# Tuning a nanobody against FliW

The target is FliW, a flagellar assembly factor from an Acidobacteriota bacterium. The site is a largely hydrophobic stretch of strands bordered by loops.

Target, possibly a single domain: MTSHYTAPGEPGATNHLRVSTSFGTFDVDEAHVLTFPLGVPGFEDCRRFVLIASSAIAPLQCLQAVGDSRPSFVAIDPRRVLADYSCPLGEADDELLGRPDGVPLVWLALVSLDTAGAATVNLRAPVVINPRTMLGCQVVAAENPYPLRHALARPAVS

Starting nanobody: QVQLQESGGGLVQPGGSLRLSCAASGLTFSIVSMGWFRQAPGKEREFVAMIGWWGGGTDYADSVKGRFTISRDNGKNTVYLQMDSLKPEDTAVYYCAALHLVRGPGGGPKFKNSWGQGTQVTVSS

In silico complex, binder last:
Amino acid sequence: MTSHYTAPGEPGATNHLRVSTSFGTFDVDEAHVLTFPLGVPGFEDCRRFVLIASSAIAPLQCLQAVGDSRPSFVAIDPRRVLADYSCPLGEADDELLGRPDGVPLVWLALVSLDTAGAATVNLRAPVVINPRTMLGCQVVAAENPYPLRHALARPAVS
Amino acid sequence: QVQLQESGGGLVQPGGSLRLSCAASGLTFSIVSMGWFRQAPGKEREFVAMIGWWGGGTDYADSVKGRFTISRDNGKNTVYLQMDSLKPEDTAVYYCAALHLVRGPGGGPKFKNSWGQGTQVTVSS
Repeated sequence: MTSHYTAPGEPGATNHLRVSTSFGTFDVDEAHVLTFPLGVPGFEDCRRFVLIASSAIAPLQCLQAVGDSRPSFVAIDPRRVLADYSCPLGEADDELLGRPDGVPLVWLALVSLDTAGAATVNLRAPVVINPRTMLGCQVVAAENPYPLRHALARPAVS
Repeated sequence: QVQLQESGGGLVQPGGSLRLSCAASGLTFSIVSMGWFRQAPGKEREFVAMIGWWGGGTDYADSVKGRFTISRDNGKNTVYLQMDSLKPEDTAVYYCAALHLVRGPGGGPKFKNSWGQGTQVTVSS
């Protein structure tokens, strides 16, 4: 399905948040709102996000800051780009995420476009979300060997 | 920057078939998915079908499942909609759409829809 086109009579956000994106409007359960206590670098005042997946954009996802005229980020699971991708958490990141303690984390690598319009992905500074706590952060590790702009190849047509 | 050209519309009897085509040109490497929407007179444009280009699958509106099939041509930037068992309620202008990734105002990526001009499908006895 390309989106959750629930066009209610505009009843307000009792248990759901209506989130507008460049490719559709979505009803999101407020329990699925993510909190980024420090925001992300460059967007420190954006602290609440929703993660939107849709058949229309798969395998890409949209990380949307909550609010009017707030930025959005296009993302992809870095393990879909490099199967053996691994990024350890530092102590500060672990604390920001509410000490995951073995909980499977959600990993997102942010997509950028180069000057020619081709997609690249930031494998050096991934976004990490603890789905138990709904906390997230961007991990900026000094020793991460992956590139900032890894080419994101369009899947081959079979 | 993505241009879409539909073809294949026409007049058919109930129970008949048509095949719509949509060829994309321009910055086609930016396309994430393509699909079809339709708009009958006096009604809002509604989703019909879509196919992903970056690993996504297909999706259909409930009203056309089992009757319509979306596909794409390997090696071409063309999507097809095979419409079988057509009913009078399928009468509409059918629009091709491409969802593609473009540079936004701040330089970051965003999604954008491009639309074709539409092709008329009329199902009438």

Numbering runs sequentially along each chain, without an antibody scheme. All structures and binding effects here are computed, not measured. Each trial mutates the parent, the best design so far, and its mutations carry forward only if predicted binding improves. Mutated residues always belong to the nanobody.

## Trial 1

Trp53 to Asp in CDR2 accompanies Pro109 to Trp in CDR3. Trp53 rests against the target's Arg154, and Pro109 against its Val74, Val111, Ser112 and Leu113. The predicted effect on affinity is strongly detrimental. No reliable complex emerges. Tryptophan may be too large for proline's niche, though the new charge could also be responsible.

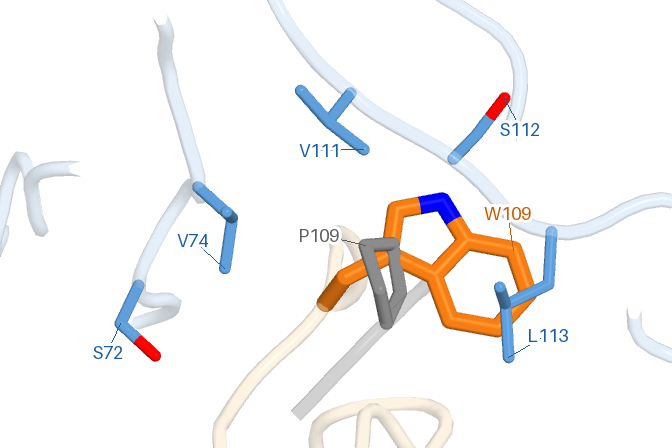
Pro109 to Trp near target Val74, Val111 and Leu113, with the old side chain gray, the new one orange and target residues blue. The close-ups each come from a single predicted structure, whose polar contacts are dashed; a bond that most other predictions lack is treated as absent in the text.

## Trial 2

CDR1 receives Phe29 to Gln and Ser33 to Phe. Phe29 contacts the target's Gly117 and Ala118, while Ser33 hydrogen-bonds to its Ala56 backbone. Predicted binding trails the parent's badly. The variant has no dependable placement, perhaps because it gives up both an aromatic contact and a small hydrogen-bonding group.

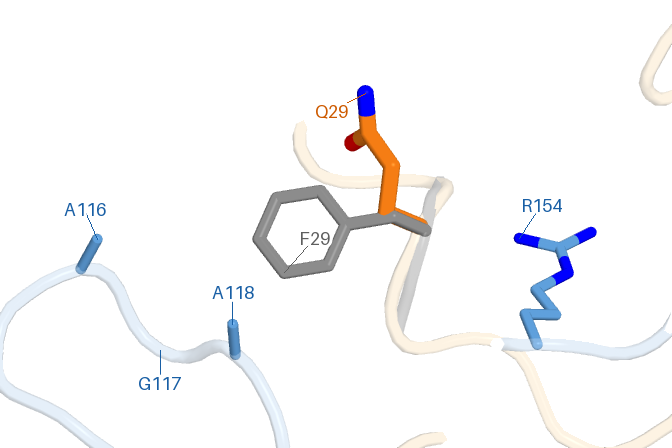
Phe29 to Gln, overlaid on the parent's pose, near target Gly117 and Ala118.

## Trial 3

Pro109 to Ala is paired with Phe111 to Pro, also in CDR3. Pro109 lies along the target's strands, and Phe111 sits among its Phe23, Ile57, Leu60 and Val74. In silico, affinity declines. The nanobody repositions, and Ala109 adds a backbone hydrogen bond with the target's Val111. Pro111, however, misses the target's Ile57 and Leu60, and that lost hydrophobic contact probably outweighs the gain.

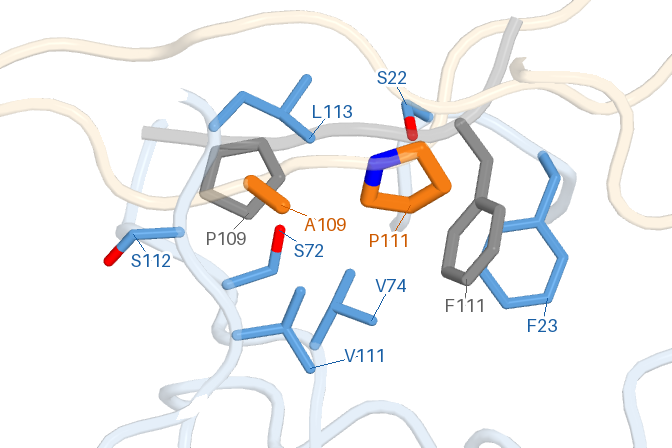
Pro109 to Ala and Phe111 to Pro near target Phe23, Val74 and Val111.

## Trial 4

Phe29 to Gln returns with Ser33 to Leu, replacing the residues that touch the target's Gly117, Ala118 and Ala56. Our calculations indicate that the pair strongly disfavors complex formation. Again, no trustworthy pose appears. Both this trial and trial 2 remove the ring and enlarge position 33, so the causes cannot be separated.

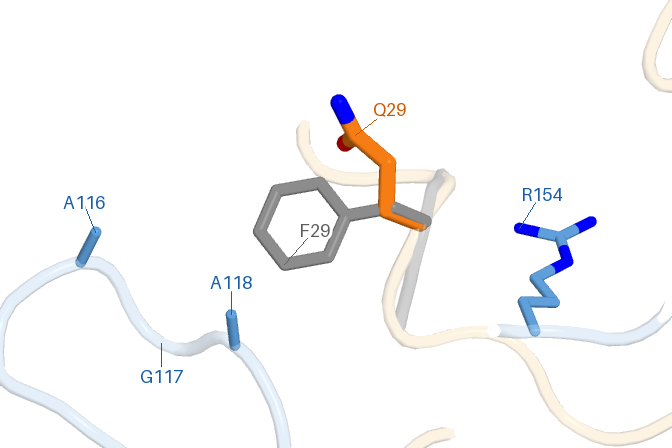
Phe29 to Gln, superimposed on the parent's pose, beside target Ala116, Gly117 and Ala118.

## Trial 5

Asp59 to Asn in CDR2 joins Leu99 to Ile and Leu101 to Ile in CDR3. Asp59 grazes the target's Ser55, Leu99 meets its Ala56, and Leu101 its Val74 and Leu113. No effect on affinity is expected. Asn59 hydrogen-bonds to the target's Ser55 and Ile99 reaches its Ile57, while Ile101 loses its contact with target Val74. These modest changes may cancel.

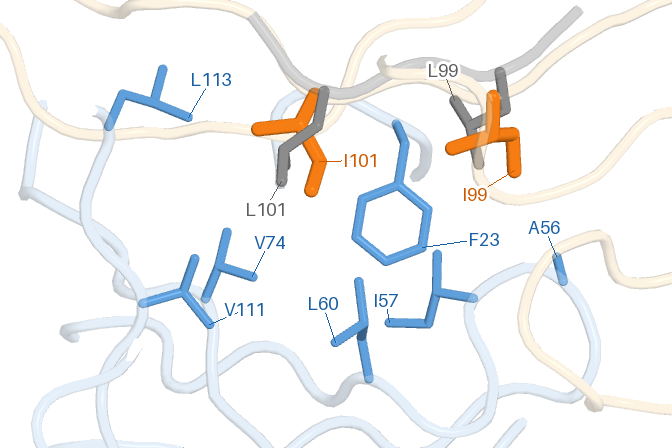
Leu101 to Ile and Leu99 to Ile near target Ile57, Val74 and Leu113.

## Trial 6

Thr28 to Glu in CDR1 comes with Leu101 to Val. Thr28's backbone hydrogen-bonds to the target's Arg154, and Leu101 bridges its Val74 and Leu113. Modelled binding falls far behind the parent's. Glu28 makes no lasting contact, and Val101 keeps only the target's Leu113. Isoleucine lost the same contact without a net penalty, so valine's smaller volume or the change at 28 may matter more.

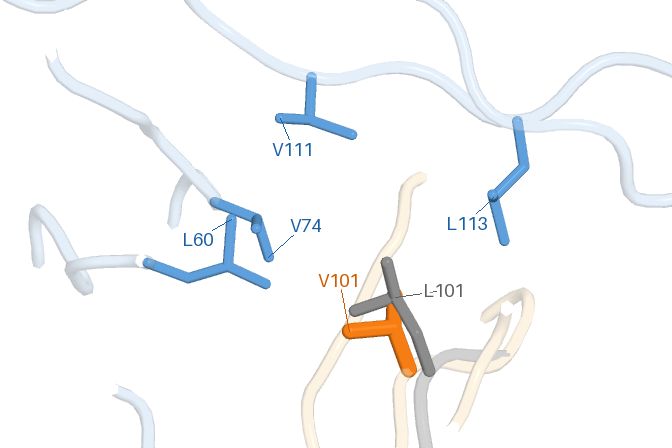
Leu101 to Val near target Val74 and Leu113.

## Trial 7

The mutations are Ser30 to Lys in CDR1, Gly56 to Lys in CDR2 and Lys110 to Glu in CDR3. Ser30 has no consistent partner, while Gly56 and Lys110 skim the target's Ala58 and Ser22, respectively. Computed affinity is on par with the parent's. Lys30 meets the target's Gly117, Glu110 leans on its Ser22, and Lys56 stays free. These positions seem peripheral enough to tolerate altered charges.

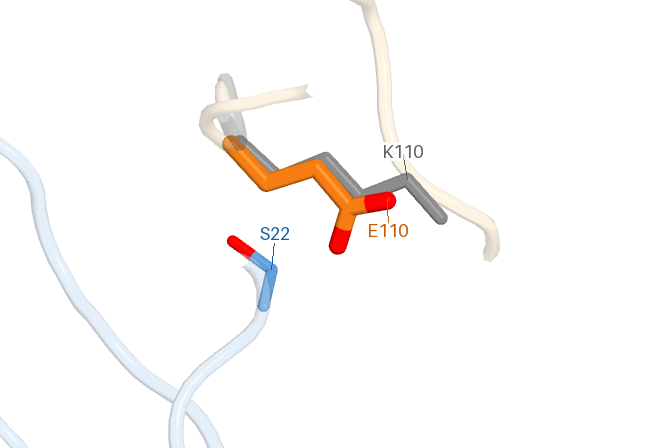
Lys110 to Glu beside target Ser22.

## Trial 8

CDR2 takes Trp53 to Leu and Gly55 to Glu. Trp53 contacts the target's Arg154, and Gly55 brushes its Pro59. Our calculations indicate that the pair favors complex formation, making this variant the parent. Leu53 keeps the old contact, while Glu55 settles against the target's Pro59 and forms a salt bridge with its Arg80. That charge pairing plausibly helps, though neither mutation is tested alone.

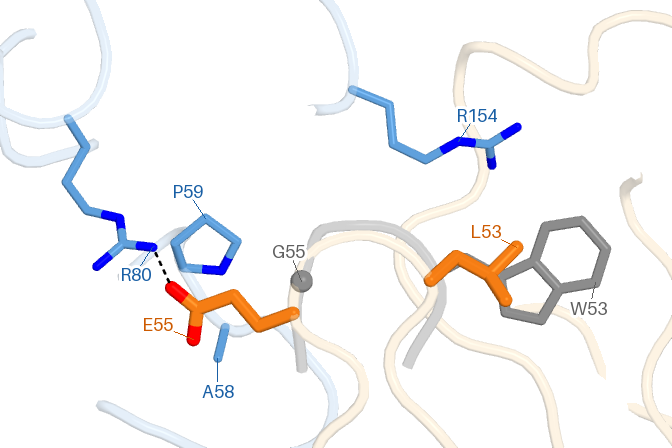
Gly55 to Glu and Trp53 to Leu near target Pro59, Arg80 and Arg154.

## Trial 9

Leu27 to Glu in CDR1 joins Leu101 to Phe and Phe111 to Tyr. Leu27 grazes the target's Ala116, while Leu101 and Phe111 share its Leu60 and Val74. The expected effect on affinity is severely detrimental. Glu27 disengages and Phe101 extends to the target's Ala119. Tyr111 hydrogen-bonds to the target's Gln61 backbone but leaves its Ile57 and Leu60. Two enlarged side chains may crowd this hydrophobic patch.

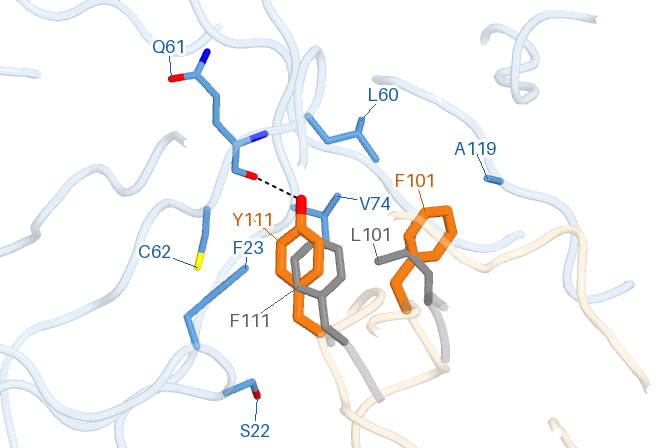
Phe111 to Tyr and Leu101 to Phe near target Leu60, Gln61 and Ala119.

## Trial 10

Asp59 to Glu accompanies Leu101 to Pro. Asp59 lightly contacts the target's Ser55, and Leu101 its Leu60, Val74 and Leu113 more firmly. Predicted binding is far weaker than the parent's. Glu59 hydrogen-bonds to the target's Ser54 and Ser55, but Pro101 retains only its Leu113. Ser33 and Leu99 also release the target's Ala56, suggesting that proline distorts CDR3 and its surroundings.

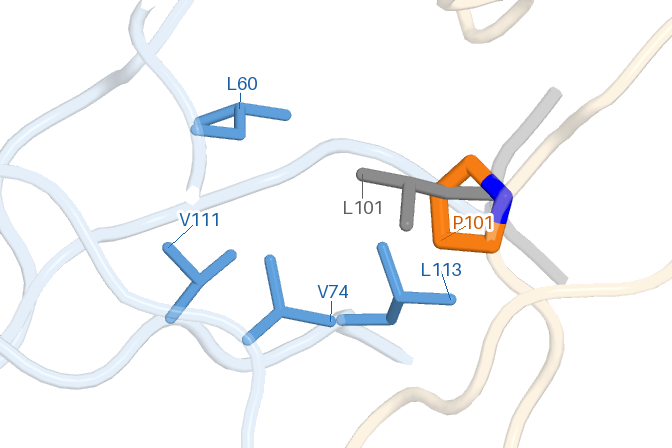
Leu101 to Pro near target Leu60, Val74 and Leu113.

## Trial 11

Asp59 to Glu and Phe111 to Tyr combine with Arg103 to Lys in CDR3. Asp59 skims the target's Ser55, Phe111 fills the hydrophobic patch, and Arg103 hydrogen-bonds to the target's Leu113 backbone. In silico, affinity drops. Lys103 loses that bond, while Glu59 bonds to the target's serines again. Tyr111 once more trades the target's Ile57 and Leu60 for its Gln61, apparently a poor exchange.

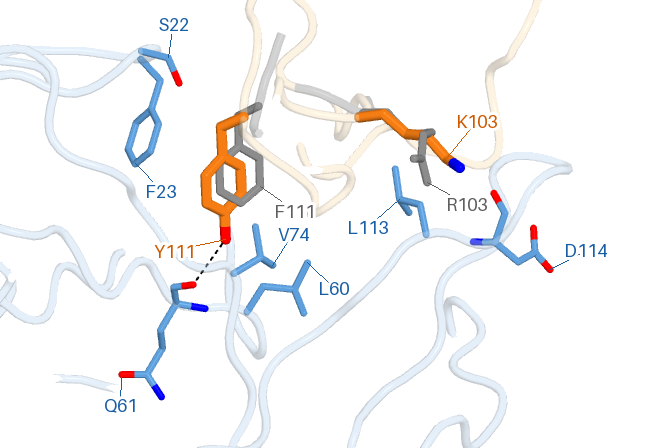
Phe111 to Tyr and Arg103 to Lys near target Leu60, Gln61 and Leu113.

## Trial 12

CDR3 receives Gly108 to Asp and Pro109 to Ala. Gly108 has no regular partner, while Pro109 lies against the target's Val74 and Val111 through Leu113. The calculations favor this complex over the parent's, and both mutations carry forward. Asp108 makes only glancing contacts, but Ala109 and Gly107 form backbone hydrogen bonds with the target's Val111 and Leu113, respectively. Unlike proline, alanine has a backbone NH, which probably helps CDR3 pair with the strand. Phe111 is also intact, in contrast to trial 3.

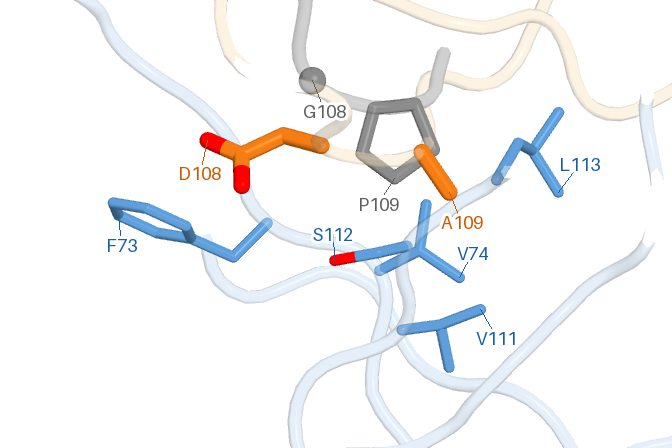
Pro109 to Ala and Gly108 to Asp near target Phe73, Val111 and Leu113.

## Trial 13

Ser30 to Thr and Val32 to Ala in CDR1 join Asp108 to Tyr. Ser30 is unengaged, Val32 contacts the target's Ile57 and Leu60, and Asp108 brushes its Phe73, Val111 and Ser112. The predicted effect on affinity is beneficial, and the variant becomes the parent. Tyr108 nestles against the target's Phe43, Phe73 and Leu110, a nonpolar surface likely to suit a ring better than a carboxylate. Thr30 and Ala32 make no persistent contact, but the nanobody resettles and Leu53 reaches the target's Ile57, so credit may be shared.

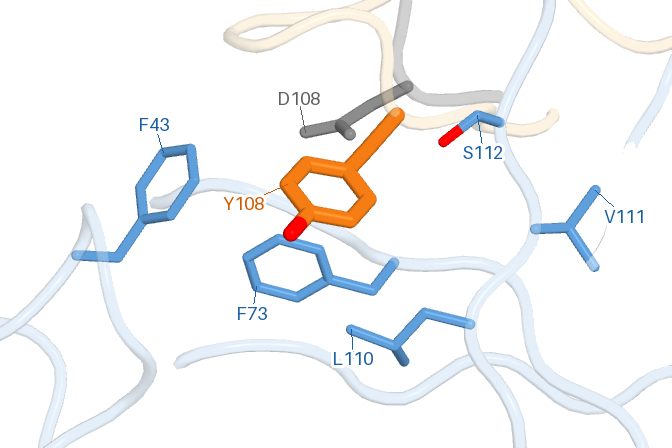
Asp108 to Tyr near target Phe43, Phe73 and Leu110.

## Trial 14

The mutations are Leu53 to Pro, Tyr108 to Thr and Phe111 to Pro. Leu53 and Phe111 both touch the target's Ile57 and Leu60, and Tyr108 covers its Phe43, Phe73 and Leu110. Modelled binding trails the parent's by a wide margin. Pro53 keeps only the target's Ile57, Thr108 only its Phe73, and Pro111 its Ser22, Phe23 and Val74. Shrinking all three probably leaves too much hydrophobic surface uncovered.

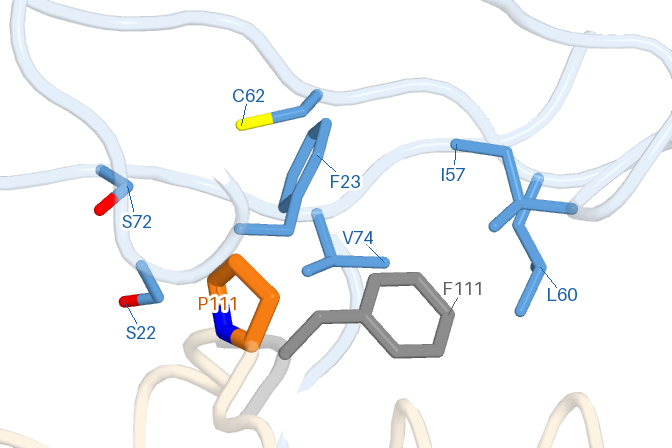
Phe111 to Pro near target Phe23, Ile57, Leu60 and Val74.

## Trial 15

Gly52 to Lys in CDR2 accompanies Arg103 to Lys. Gly52 grazes the target's Ala56, while Arg103 bonds to its Leu113 backbone and touches its Thr115. Computed affinity declines. Lys52 meets the target's Ser55, Lys103 loosens its hold, and the nanobody moves, separating Leu53 from the target's Ile57. Added bulk at 52 may drive this, though lysine at 103 could contribute.

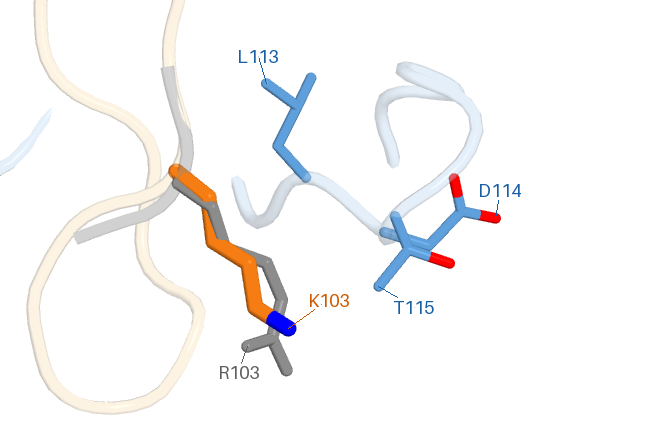
Arg103 to Lys near target Leu113 and Thr115.

## Trial 16

Asp59 to Gly comes with Gly107 to Ser in CDR3. Asp59 now hydrogen-bonds to the target's His4, and Gly107 pairs with its Leu113 backbone. Our calculations indicate that the mutations are neutral toward complex formation. Gly59 gives up its contact, which seems dispensable. Ser107 preserves the pairing, presumably because it uses only main-chain atoms.

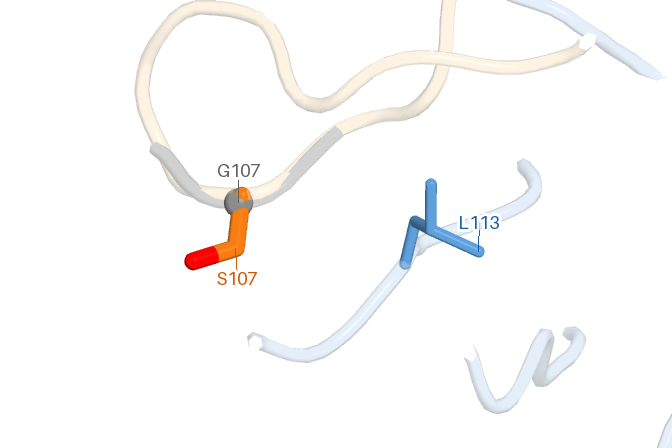
Gly107 to Ser beside target Leu113.

## Trial 17

Gly35 to Leu in CDR1 joins Glu55 to Asp. Gly35 skims the target's Met1, and Glu55 now forms a salt bridge with its Arg154. No effect on affinity is predicted. Leu35 stays clear of the target, and the shorter Asp55 loses the bridge. Trp54 gains contact with the target's Leu60 and a backbone hydrogen bond to its Arg154, perhaps compensating.

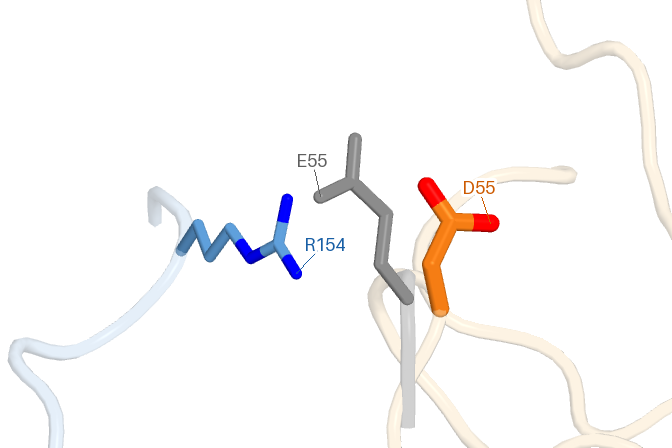
Glu55 to Asp beside target Arg154.

## Trial 18

CDR3 takes Arg103 to Leu and Asn113 to Tyr. Arg103 engages the target's Leu113 and Thr115, and Asn113 its Phe23. Predicted binding resembles the parent's. Leu103 loses the hydrogen bond and most other contact, while Tyr113 stays against the target's Phe23. Either the ring compensates or arginine's bond matters little, so that bond's loss may not explain the lysine results.

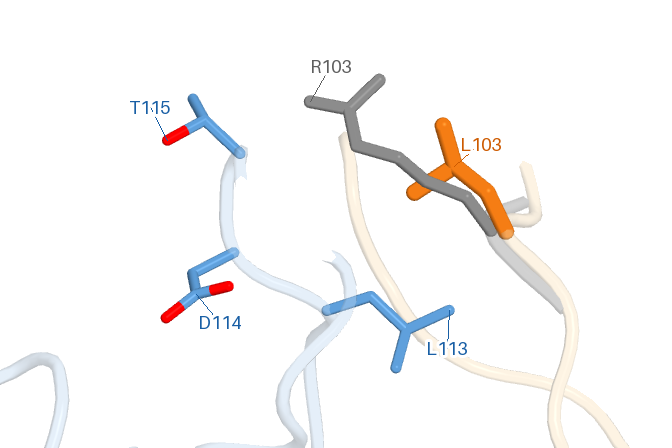
Arg103 to Leu near target Leu113 and Thr115.

## What FliW wants from a binder

The best design comes from trial 13, with a confidently modelled interface and far better predicted binding than the start. It carries Ser30 to Thr, Val32 to Ala, Trp53 to Leu, Gly55 to Glu, Gly108 to Tyr and Pro109 to Ala.

Final nanobody: QVQLQESGGGLVQPGGSLRLSCAASGLTFTIASMGWFRQAPGKEREFVAMIGLWEGGTDYADSVKGRFTISRDNGKNTVYLQMDSLKPEDTAVYYCAALHLVRGPGGYAKFKNSWGQGTQVTVSS

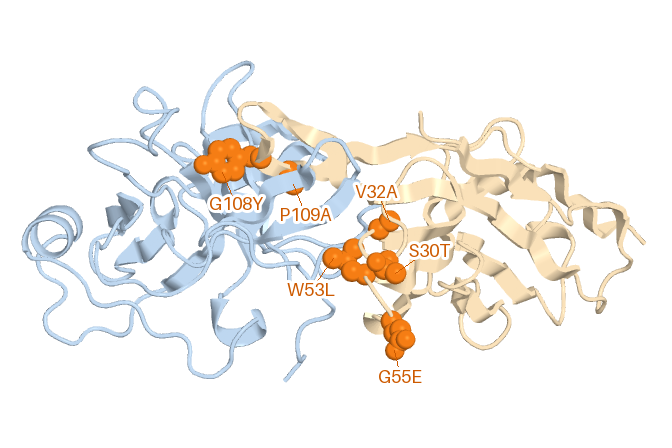
The final complex, with FliW pale blue, the nanobody pale orange and side chains that differ from the start as orange spheres.

The predictions favor a CDR3 that covers hydrophobic surface and pairs backbone to backbone with the target. That means Phe111 among the target's Phe23, Ile57, Leu60 and Val74, leucine or isoleucine at 101 beside its Leu113, and an aromatic at 108 against its Phe43 and Phe73. Position 109 suits a small residue with a free backbone NH.

In CDR2, they favor Leu53 on the target's Ile57 and Leu60, the untested Trp54 near its Pro59, and an acidic residue at 55, although the salt bridge appears optional. Positions 30, 56 and 110 seem permissive.

Because mutations always came in groups, the cautions are provisional. The predictions argue against proline at 53, 101 or 111, tyrosine at 111, valine or phenylalanine at 101, tryptophan at 109, lysine at 52 or 103, and replacing Phe29 while enlarging Ser33. Above all, avoid buying extra hydrogen bonds at the cost of the central hydrophobic contacts.